Mutating an antibody Fv against a bacterial enoyl-CoA hydratase

The surface covered by the binder was a largely hydrophobic patch of helix and loop, rich in methionines and aromatic rings, with basic residues along one side. It belonged to an enoyl-CoA hydratase from Gammaproteobacteria, possibly represented here by only one domain. All structures and binding effects below were computed, and none was measured.

Target: MICEIQGPVLAGALLMVTNSTHAIAVEEATFSAPEIKRGIWPFMVMAGLFRVMPKRQGLDFIMRGNKISSHDAERFGLVNKVVHKEKLSEEVNKIAAELSKLAPGEK

Starting Fv: VH: QVQLQQPGADLVRPGVSVKLSCKASGYDDDLYVMNWVKQRPGQGLEWIGMIIVVLNLVRLSQKFKDKATLTVDKSSSTAYMQLSSPTSEDSAVYYCARQSLEDGGLDYWGQGTLVTVSA VL: DIVLTQSPASLTVSLGQRATISCRASKSVRIFGYDFLEWYQQKPGQPPKLLIYRASNLASGIPARFSGSGSRTDFTLTINPVEADDVATYYCQQFKGGRITFGGGTKLEIK

Co-folded model of the target and the binder:
Amino acid sequence: MICEIQGPVLAGALLMVTNSTHAIAVEEATFSAPEIKRGIWPFMVMAGLFRVMPKRQGLDFIMRGNKISSHDAERFGLVNKVVHKEKLSEEVNKIAAELSKLAPGEK
Amino acid sequence: QVQLQQPGADLVRPGVSVKLSCKASGYDDDLYVMNWVKQRPGQGLEWIGMIIVVLNLVRLSQKFKDKATLTVDKSSSTAYMQLSSPTSEDSAVYYCARQSLEDGGLDYWGQGTLVTVSA
Amino acid sequence: DIVLTQSPASLTVSLGQRATISCRASKSVRIFGYDFLEWYQQKPGQPPKLLIYRASNLASGIPARFSGSGSRTDFTLTINPVEADDVATYYCQQFKGGRITFGGGTKLEIK
Repeated sequence: MICEIQGPVLAGALLMVTNSTHAIAVEEATFSAPEIKRGIWPFMVMAGLFRVMPKRQGLDFIMRGNKISSHDAERFGLVNKVVHKEKLSEEVNKIAAELSKLAPGEK
Repeated sequence: QVQLQQPGADLVRPGVSVKLSCKASGYDDDLYVMNWVKQRPGQGLEWIGMIIVVLNLVRLSQKFKDKATLTVDKSSSTAYMQLSSPTSEDSAVYYCARQSLEDGGLDYWGQGTLVTVSA
Repeated sequence: DIVLTQSPASLTVSLGQRATISCRASKSVRIFGYDFLEWYQQKPGQPPKLLIYRASNLASGIPARFSGSGSRTDFTLTINPVEADDVATYYCQQFKGGRITFGGGTKLEIK
């Protein structure tokens, strides 16, 4: 599954990102888990974050409830790549085409 | 396989703090939540609190805020619950139970420690 | 805190029949599109055992005759068919927001 990210990713939507094999975001995209500010611990989201990003960055993100930029998300491994908005479909299609070459029985 | 080991019984004098242990085996990381649950004889389950191991963060029920202290020793994979100033009301079975971050359920339970506070 | 009210407090059914246990929450237990409502079985002298997590998901090693249903505030545990090994007390539990509460329990007996 390839996650195409055009805007803010909040709370439970992070589960879609961390469960995807590929996540491509526009420069304007942001990522946050605002439930922490309301005293709600998003354990399921935490599990996903720790699967895709370094523990130190994931802990900081969860504990402070910060909104992080797409560039920081790329640096931390939450997304594969950040592109300009006008290039998003092209990059997603390129990756999808490459992945479609993985036919069953191919070794 | 995850296993949680608790001592079977502990006889406690009133007012003398007791520290209950729960040793986890079958884990090789700190990505879980350890919960403590009280059950008096013939009664239901009562949540005491939890420790989010990776964060070293404790959350207690309101009833137990001044009664229970939760800690974990990651090097020995052992969780602890200390009962301060025990009274006869604290006589119960105390369970530790692991909570999966992803699934949310308490999927592994210790056998429980029977705490008896003598008169 | 979210209060969980179980009904009935005790239930007697015949072998092979269907048992239905209700759990009602004082507030919705739904977050992130999931209902954080669990069911446990407890036999005398034993710790509780997870049956159902997130309302309707069967825990590992639990027979398919156990099922959970419901959403937000109203939940049901169904045992069909009931077997002799099912004599126990059943508890619902919620976990929305990192604070756990349990229902009062339902004792199942076979007649």

Heavy-chain residues carry the prefix H:, light-chain residues L:, and target residues no prefix. Numbering runs sequentially along each chain and follows no antibody scheme. Each mutant was made from, and compared with, the parent, meaning the best design up to that point.

L:Phe32Thr with L:Tyr34Leu, both in CDR-L1, was predicted to bind worse than the parent. L:Phe32 had rested against Ala11, Gly12 and Pro42, and L:Tyr34 against Met44. The mutant could not be placed reliably, so its contacts were unknown. Smaller side chains probably covered this nonpolar surface less well than the rings had.

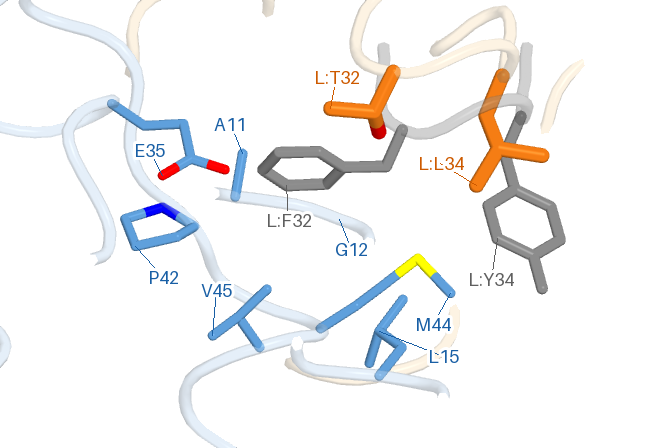
L:Phe32Thr and L:Tyr34Leu near Ala11, Gly12, Pro42 and Met44, with old side chains gray, new ones orange and target residues blue. In every panel, a dashed line is a polar contact in that particular model; some don't hold up in repeat predictions, and the text doesn't count them.

H:Asp30Ile in CDR-H1 with H:Val54Ala in CDR-H2 gave a much weaker predicted binder. H:Asp30 had formed a salt bridge with Lys55, and H:Val54 had touched Leu59. No trustworthy pose emerged, but isoleucine cannot pair with a charge and alanine has less reach than valine, so either change could have been costly.

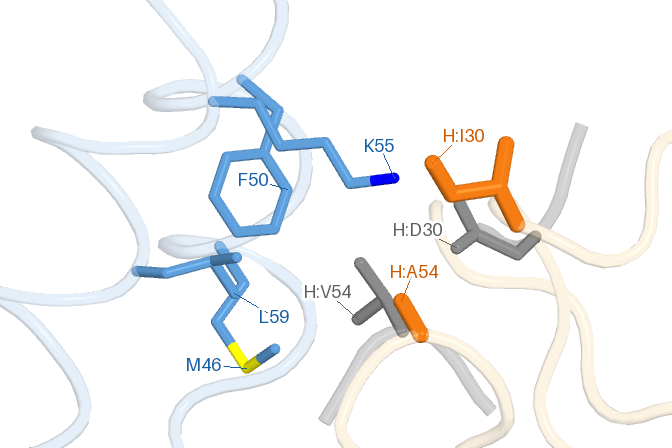
H:Asp30Ile and H:Val54Ala laid onto the parent's pose, near Phe50, Lys55 and Leu59.

H:Leu31Ile in CDR-H1 with L:Arg54Tyr in CDR-L2 was computed to be detrimental to binding. In the parent, the leucine lay against Phe50 and the arginine against Met44. Isoleucine branches closer to the backbone and may have reached Phe50 less easily, though the mutant's placement was too uncertain to tell.

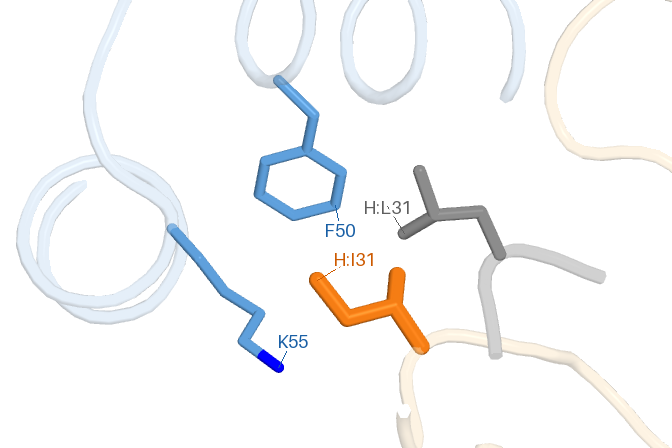
H:Leu31Ile beside Phe50 and Lys55.

With H:Glu102Gln in CDR-H3 and L:Phe95Asn in CDR-L3, the modelled grip was tighter than before. The glutamine kept the contact with Ala47 and replaced the salt bridge to Arg51 with a hydrogen bond. The asparagine only grazed Phe43, where the ring had packed. Elsewhere, L:Phe32 reached Leu15 and L:Gly97 gained a backbone-to-backbone hydrogen bond with Trp41. Shedding a bulky ring may have let CDR-L3 settle, but the effects could not be separated. This mutant became the parent.

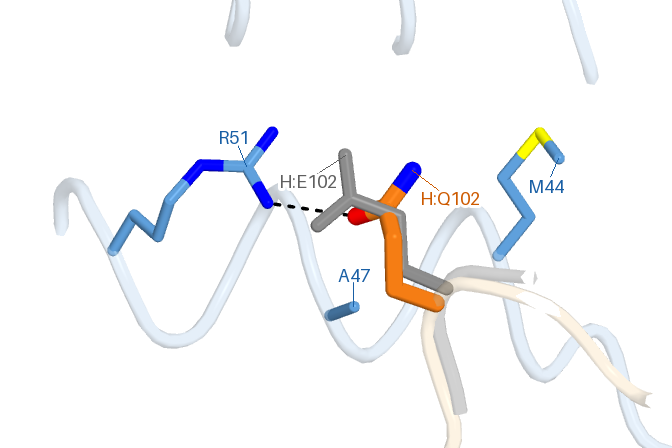
H:Glu102Gln with Met44, Ala47 and Arg51.

H:Gly104Pro in CDR-H3 with L:Ile31Gln in CDR-L1 outperformed the parent in predicted binding. The glycine had made no lasting contact, and the proline just brushed Phe43. The glutamine lightly touched Trp41 and Pro42 as well as Ile40, which the isoleucine had skimmed. H:Leu101 regained a backbone hydrogen bond to Met44 seen in the starting design, while contacts lapsed between H:Val54 and Lys55, L:Phe32 and Glu35, and L:Arg54 and Met44. Proline restricts the backbone and may have steadied CDR-H3. Both mutations were carried forward.

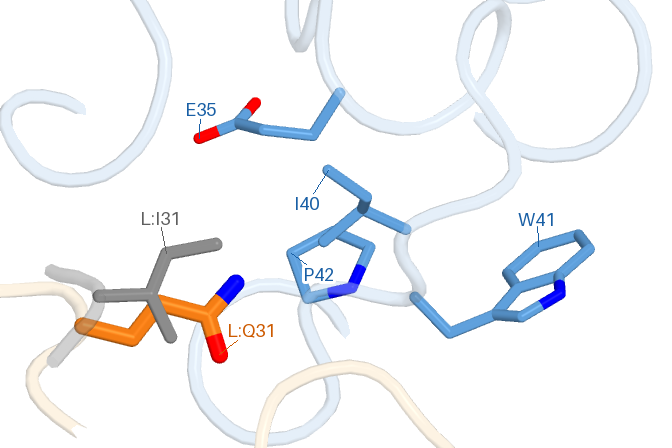
L:Ile31Gln near Glu35, Ile40, Trp41 and Pro42.

For H:Arg59Val in CDR-H2 with L:Arg54Tyr, the computed result was a loss in binding relative to the parent. H:Arg59 had lain against Gly39 and hydrogen-bonded to its backbone, whereas valine, with no side-chain donor, merely grazed Trp41. The tyrosine met Met44 more fully than L:Arg54 had, and H:Leu55 gained Met46, but L:Phe36 lost Met44. The extra packing apparently did not make up for what was lost.

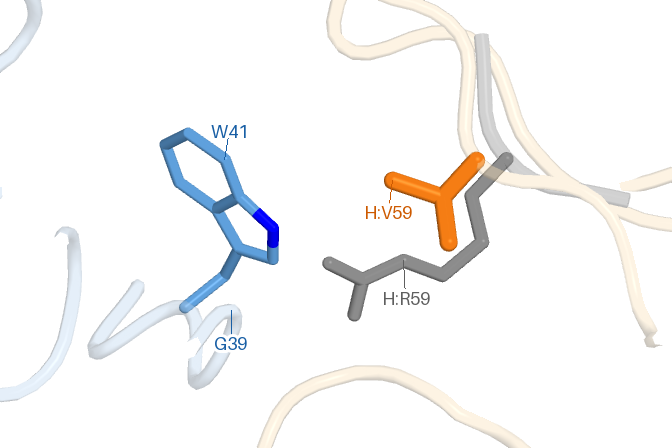
H:Arg59Val beside Gly39 and Trp41.

H:Leu31Ile with H:Leu101Ala in CDR-H3 came out far worse than the parent in the prediction. H:Leu31 had touched Phe50, while H:Leu101 had nestled among Phe43, Met46, Ala47 and Phe50, its backbone bonded to Met44. No dependable pose was found. Alanine would probably have left that hydrophobic hollow underfilled, although the isoleucine may have contributed.

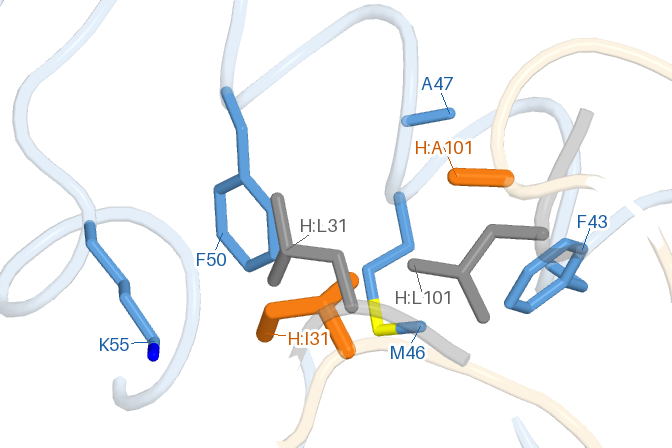
H:Leu101Ala and H:Leu31Ile with Phe43, Met46, Ala47, Phe50 and Lys55.

As a variant of the parent, H:Val54Trp with H:Gln99Ile in CDR-H3 was expected to be a far weaker binder. The valine had fitted against Phe50 and Leu59, and the glutamine had been at the fringe of Phe43. The mutant's position was unresolved. Tryptophan may have been too large, which, together with the earlier alanine, suggested a space suited to a medium side chain.

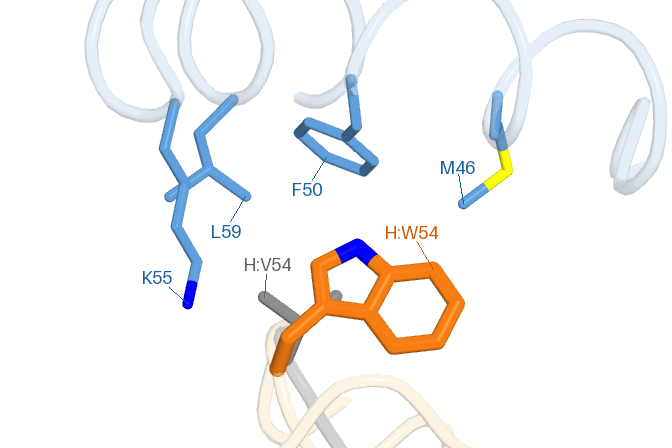
H:Val54Trp laid onto the parent's pose, with Met46, Phe50, Lys55 and Leu59.

As far as predicted binding went, H:Arg59Gly with L:Gly97Tyr in CDR-L3 was detrimental. The glycine at H:59 made no persistent contact, giving up the bond to Gly39. The tyrosine leaned on Ile40 but lacked the backbone bond to Trp41. Hydrogen bonds to the target's loop had thus been traded for packing, seemingly a poor exchange.

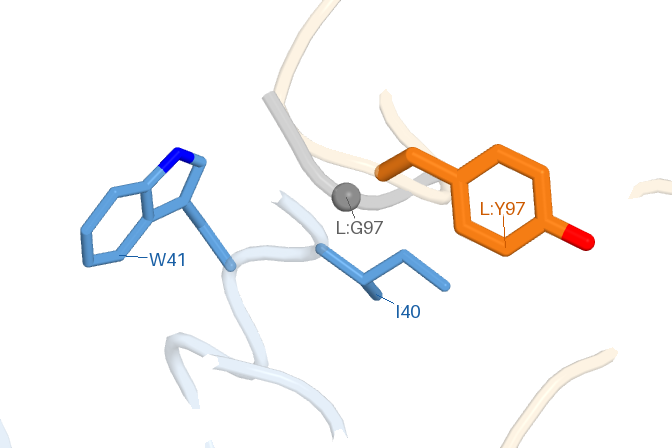
L:Gly97Tyr beside Ile40 and Trp41.

H:Leu31Phe in CDR-H1 with H:Leu57Phe in CDR-H2 tightened the predicted grip. H:Phe31 kept the leucine's contact with Phe50 and extended to Lys55. H:Phe57 lay against Trp41, as its predecessor had, while H:Met50 lost touch with Phe43. Broad rings plausibly suited these aromatic partners and the aliphatic stem of the lysine, though neither mutation was tested alone. The pair passed into the parent.

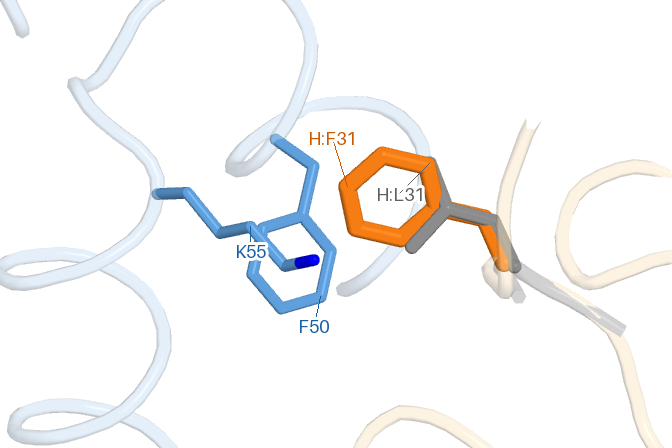
H:Leu31Phe with Phe50 and Lys55.

H:Phe57Tyr with L:Asn95Thr underperformed the parent by a wide margin in modelled binding. H:Phe57 had contacted Trp41, and L:Asn95 had only skirted Phe43. The mutant had no credible pose, and the parent's contacts did not explain so large a loss from an added hydroxyl and a small polar swap.

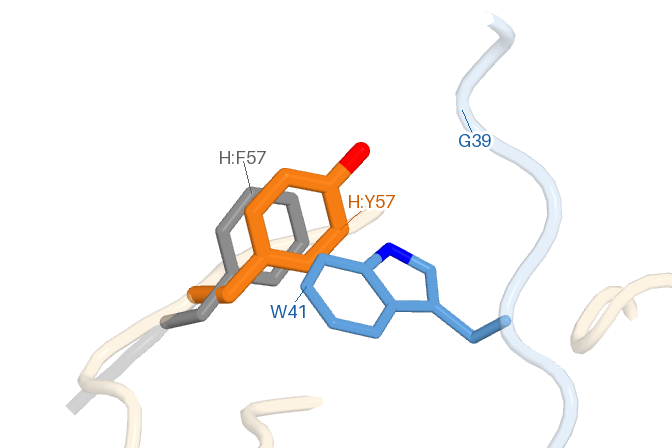
H:Phe57Tyr near Gly39 and Trp41.

For H:Arg59Leu with L:Gly97Ser, the calculation gave a large loss in binding. The leucine only brushed Trp41 and could not replace the arginine's bond to Gly39. The serine preserved the backbone bond to Trp41 and added contact with Ile40. That pointed toward the missing arginine, as in the valine and glycine mutants, although a cost from serine could not be excluded.

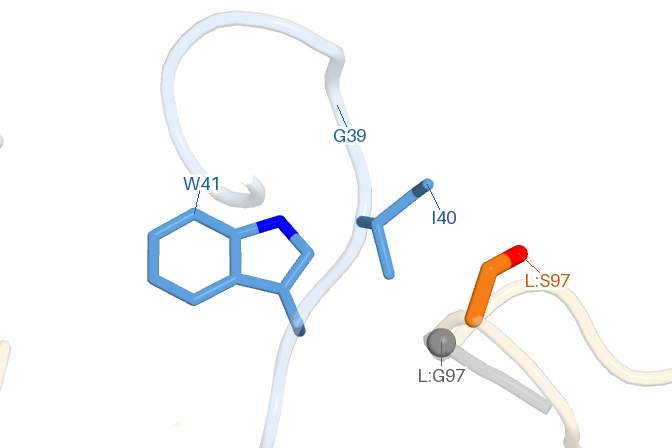
L:Gly97Ser with Gly39, Ile40 and Trp41.

H:Gln102Pro with L:Gly97Lys was predicted to be far worse than the parent. The glutamine had touched Ala47 and bonded to Arg51, and the glycine had bonded to the Trp41 backbone. The new arrangement could not be established. Proline offers no side-chain partner for Arg51 and may have distorted CDR-H3, while lysine brought bulk and charge close to the target's loop.

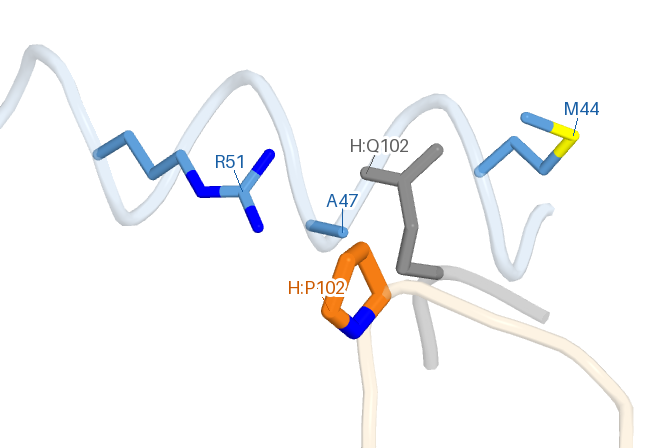
H:Gln102Pro with Met44, Ala47 and Arg51.

H:Pro104Ala with L:Tyr34Trp made a weaker binder in the model. Alanine lost the proline's light touch on Phe43, and tryptophan lay against Met44 just as tyrosine had. These small differences explained little. The larger ring found no new partner, and CDR-H3 may have become more flexible.

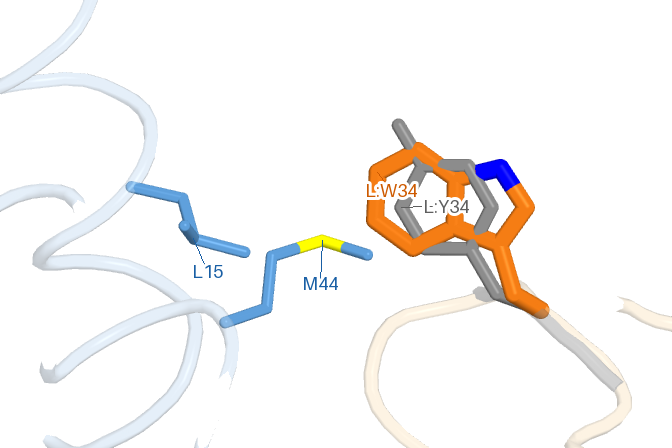
L:Tyr34Trp beside Leu15 and Met44.

L:Phe32Gln with L:Gly97Met was strongly detrimental to predicted binding. The glutamine kept Pro42 and Val45 and hydrogen-bonded to Glu35, but gave up Ala11, Gly12 and Leu15. The methionine touched Ile40 without the backbone bond to Trp41. The whole pose shifted: H:Asp29 took over the Lys55 salt bridge from H:Asp30, H:Phe31 moved from Phe50 to Leu59, H:Leu55 also met Leu59, and H:Val33 left Phe43. A new polar bond apparently could not offset the lost hydrophobic cover and backbone pairing.

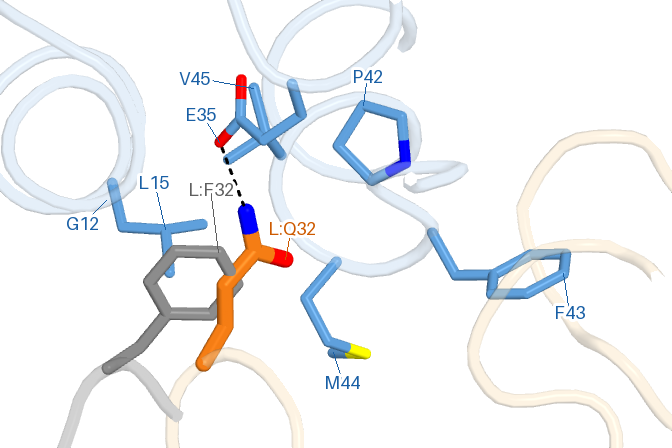
L:Phe32Gln with Gly12, Leu15, Glu35, Pro42 and Val45.

The best design overall carried H:Leu31Phe, H:Leu57Phe, H:Glu102Gln, H:Gly104Pro, L:Ile31Gln and L:Phe95Asn. It was predicted to bind far better than the starting Fv, with moderate confidence in the modelled interface.

Final Fv: VH: QVQLQQPGADLVRPGVSVKLSCKASGYDDDFYVMNWVKQRPGQGLEWIGMIIVVLNFVRLSQKFKDKATLTVDKSSSTAYMQLSSPTSEDSAVYYCARQSLQDPGLDYWGQGTLVTVSA VL: DIVLTQSPASLTVSLGQRATISCRASKSVRQFGYDFLEWYQQKPGQPPKLLIYRASNLASGIPARFSGSGSRTDFTLTINPVEADDVATYYCQQNKGGRITFGGGTKLEIK

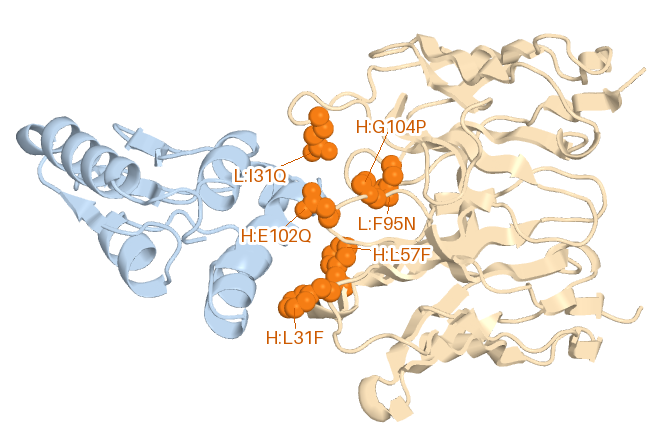
The final complex, with the target pale blue, the binder pale orange and side chains that differ from the start as orange spheres.

Since the mutations came in pairs, preferences at single positions remained inferences. The predictions favored broad hydrophobic cover: leucine at H:101 against Met46, Ala47 and Phe50, phenylalanine at H:31 on Phe50, at H:57 on Trp41 and at L:32 across Ala11, Gly12, Leu15, Pro42 and Val45, and a modest valine at H:54 between Phe50 and Leu59. H:Val33 and H:Ile52 covered Phe43, H:Leu55 reached Ile62 and Met63, and L:Tyr34 and L:Phe36 flanked Met44.

Around that core, they favored aspartate at H:30 for Lys55, glutamine at H:102 for Arg51, arginine at H:59 for the Gly39 backbone, and glycine at L:97, whose backbone paired with Trp41. Proline at H:104, glutamine at L:31 and asparagine at L:95 accompanied gains despite little direct contact. The predictions argued against shrinking the hydrophobic anchors, putting tryptophan at H:54, replacing H:Arg59 with a side chain unable to hydrogen-bond, or adding a side chain at L:97, even when it brought a new contact.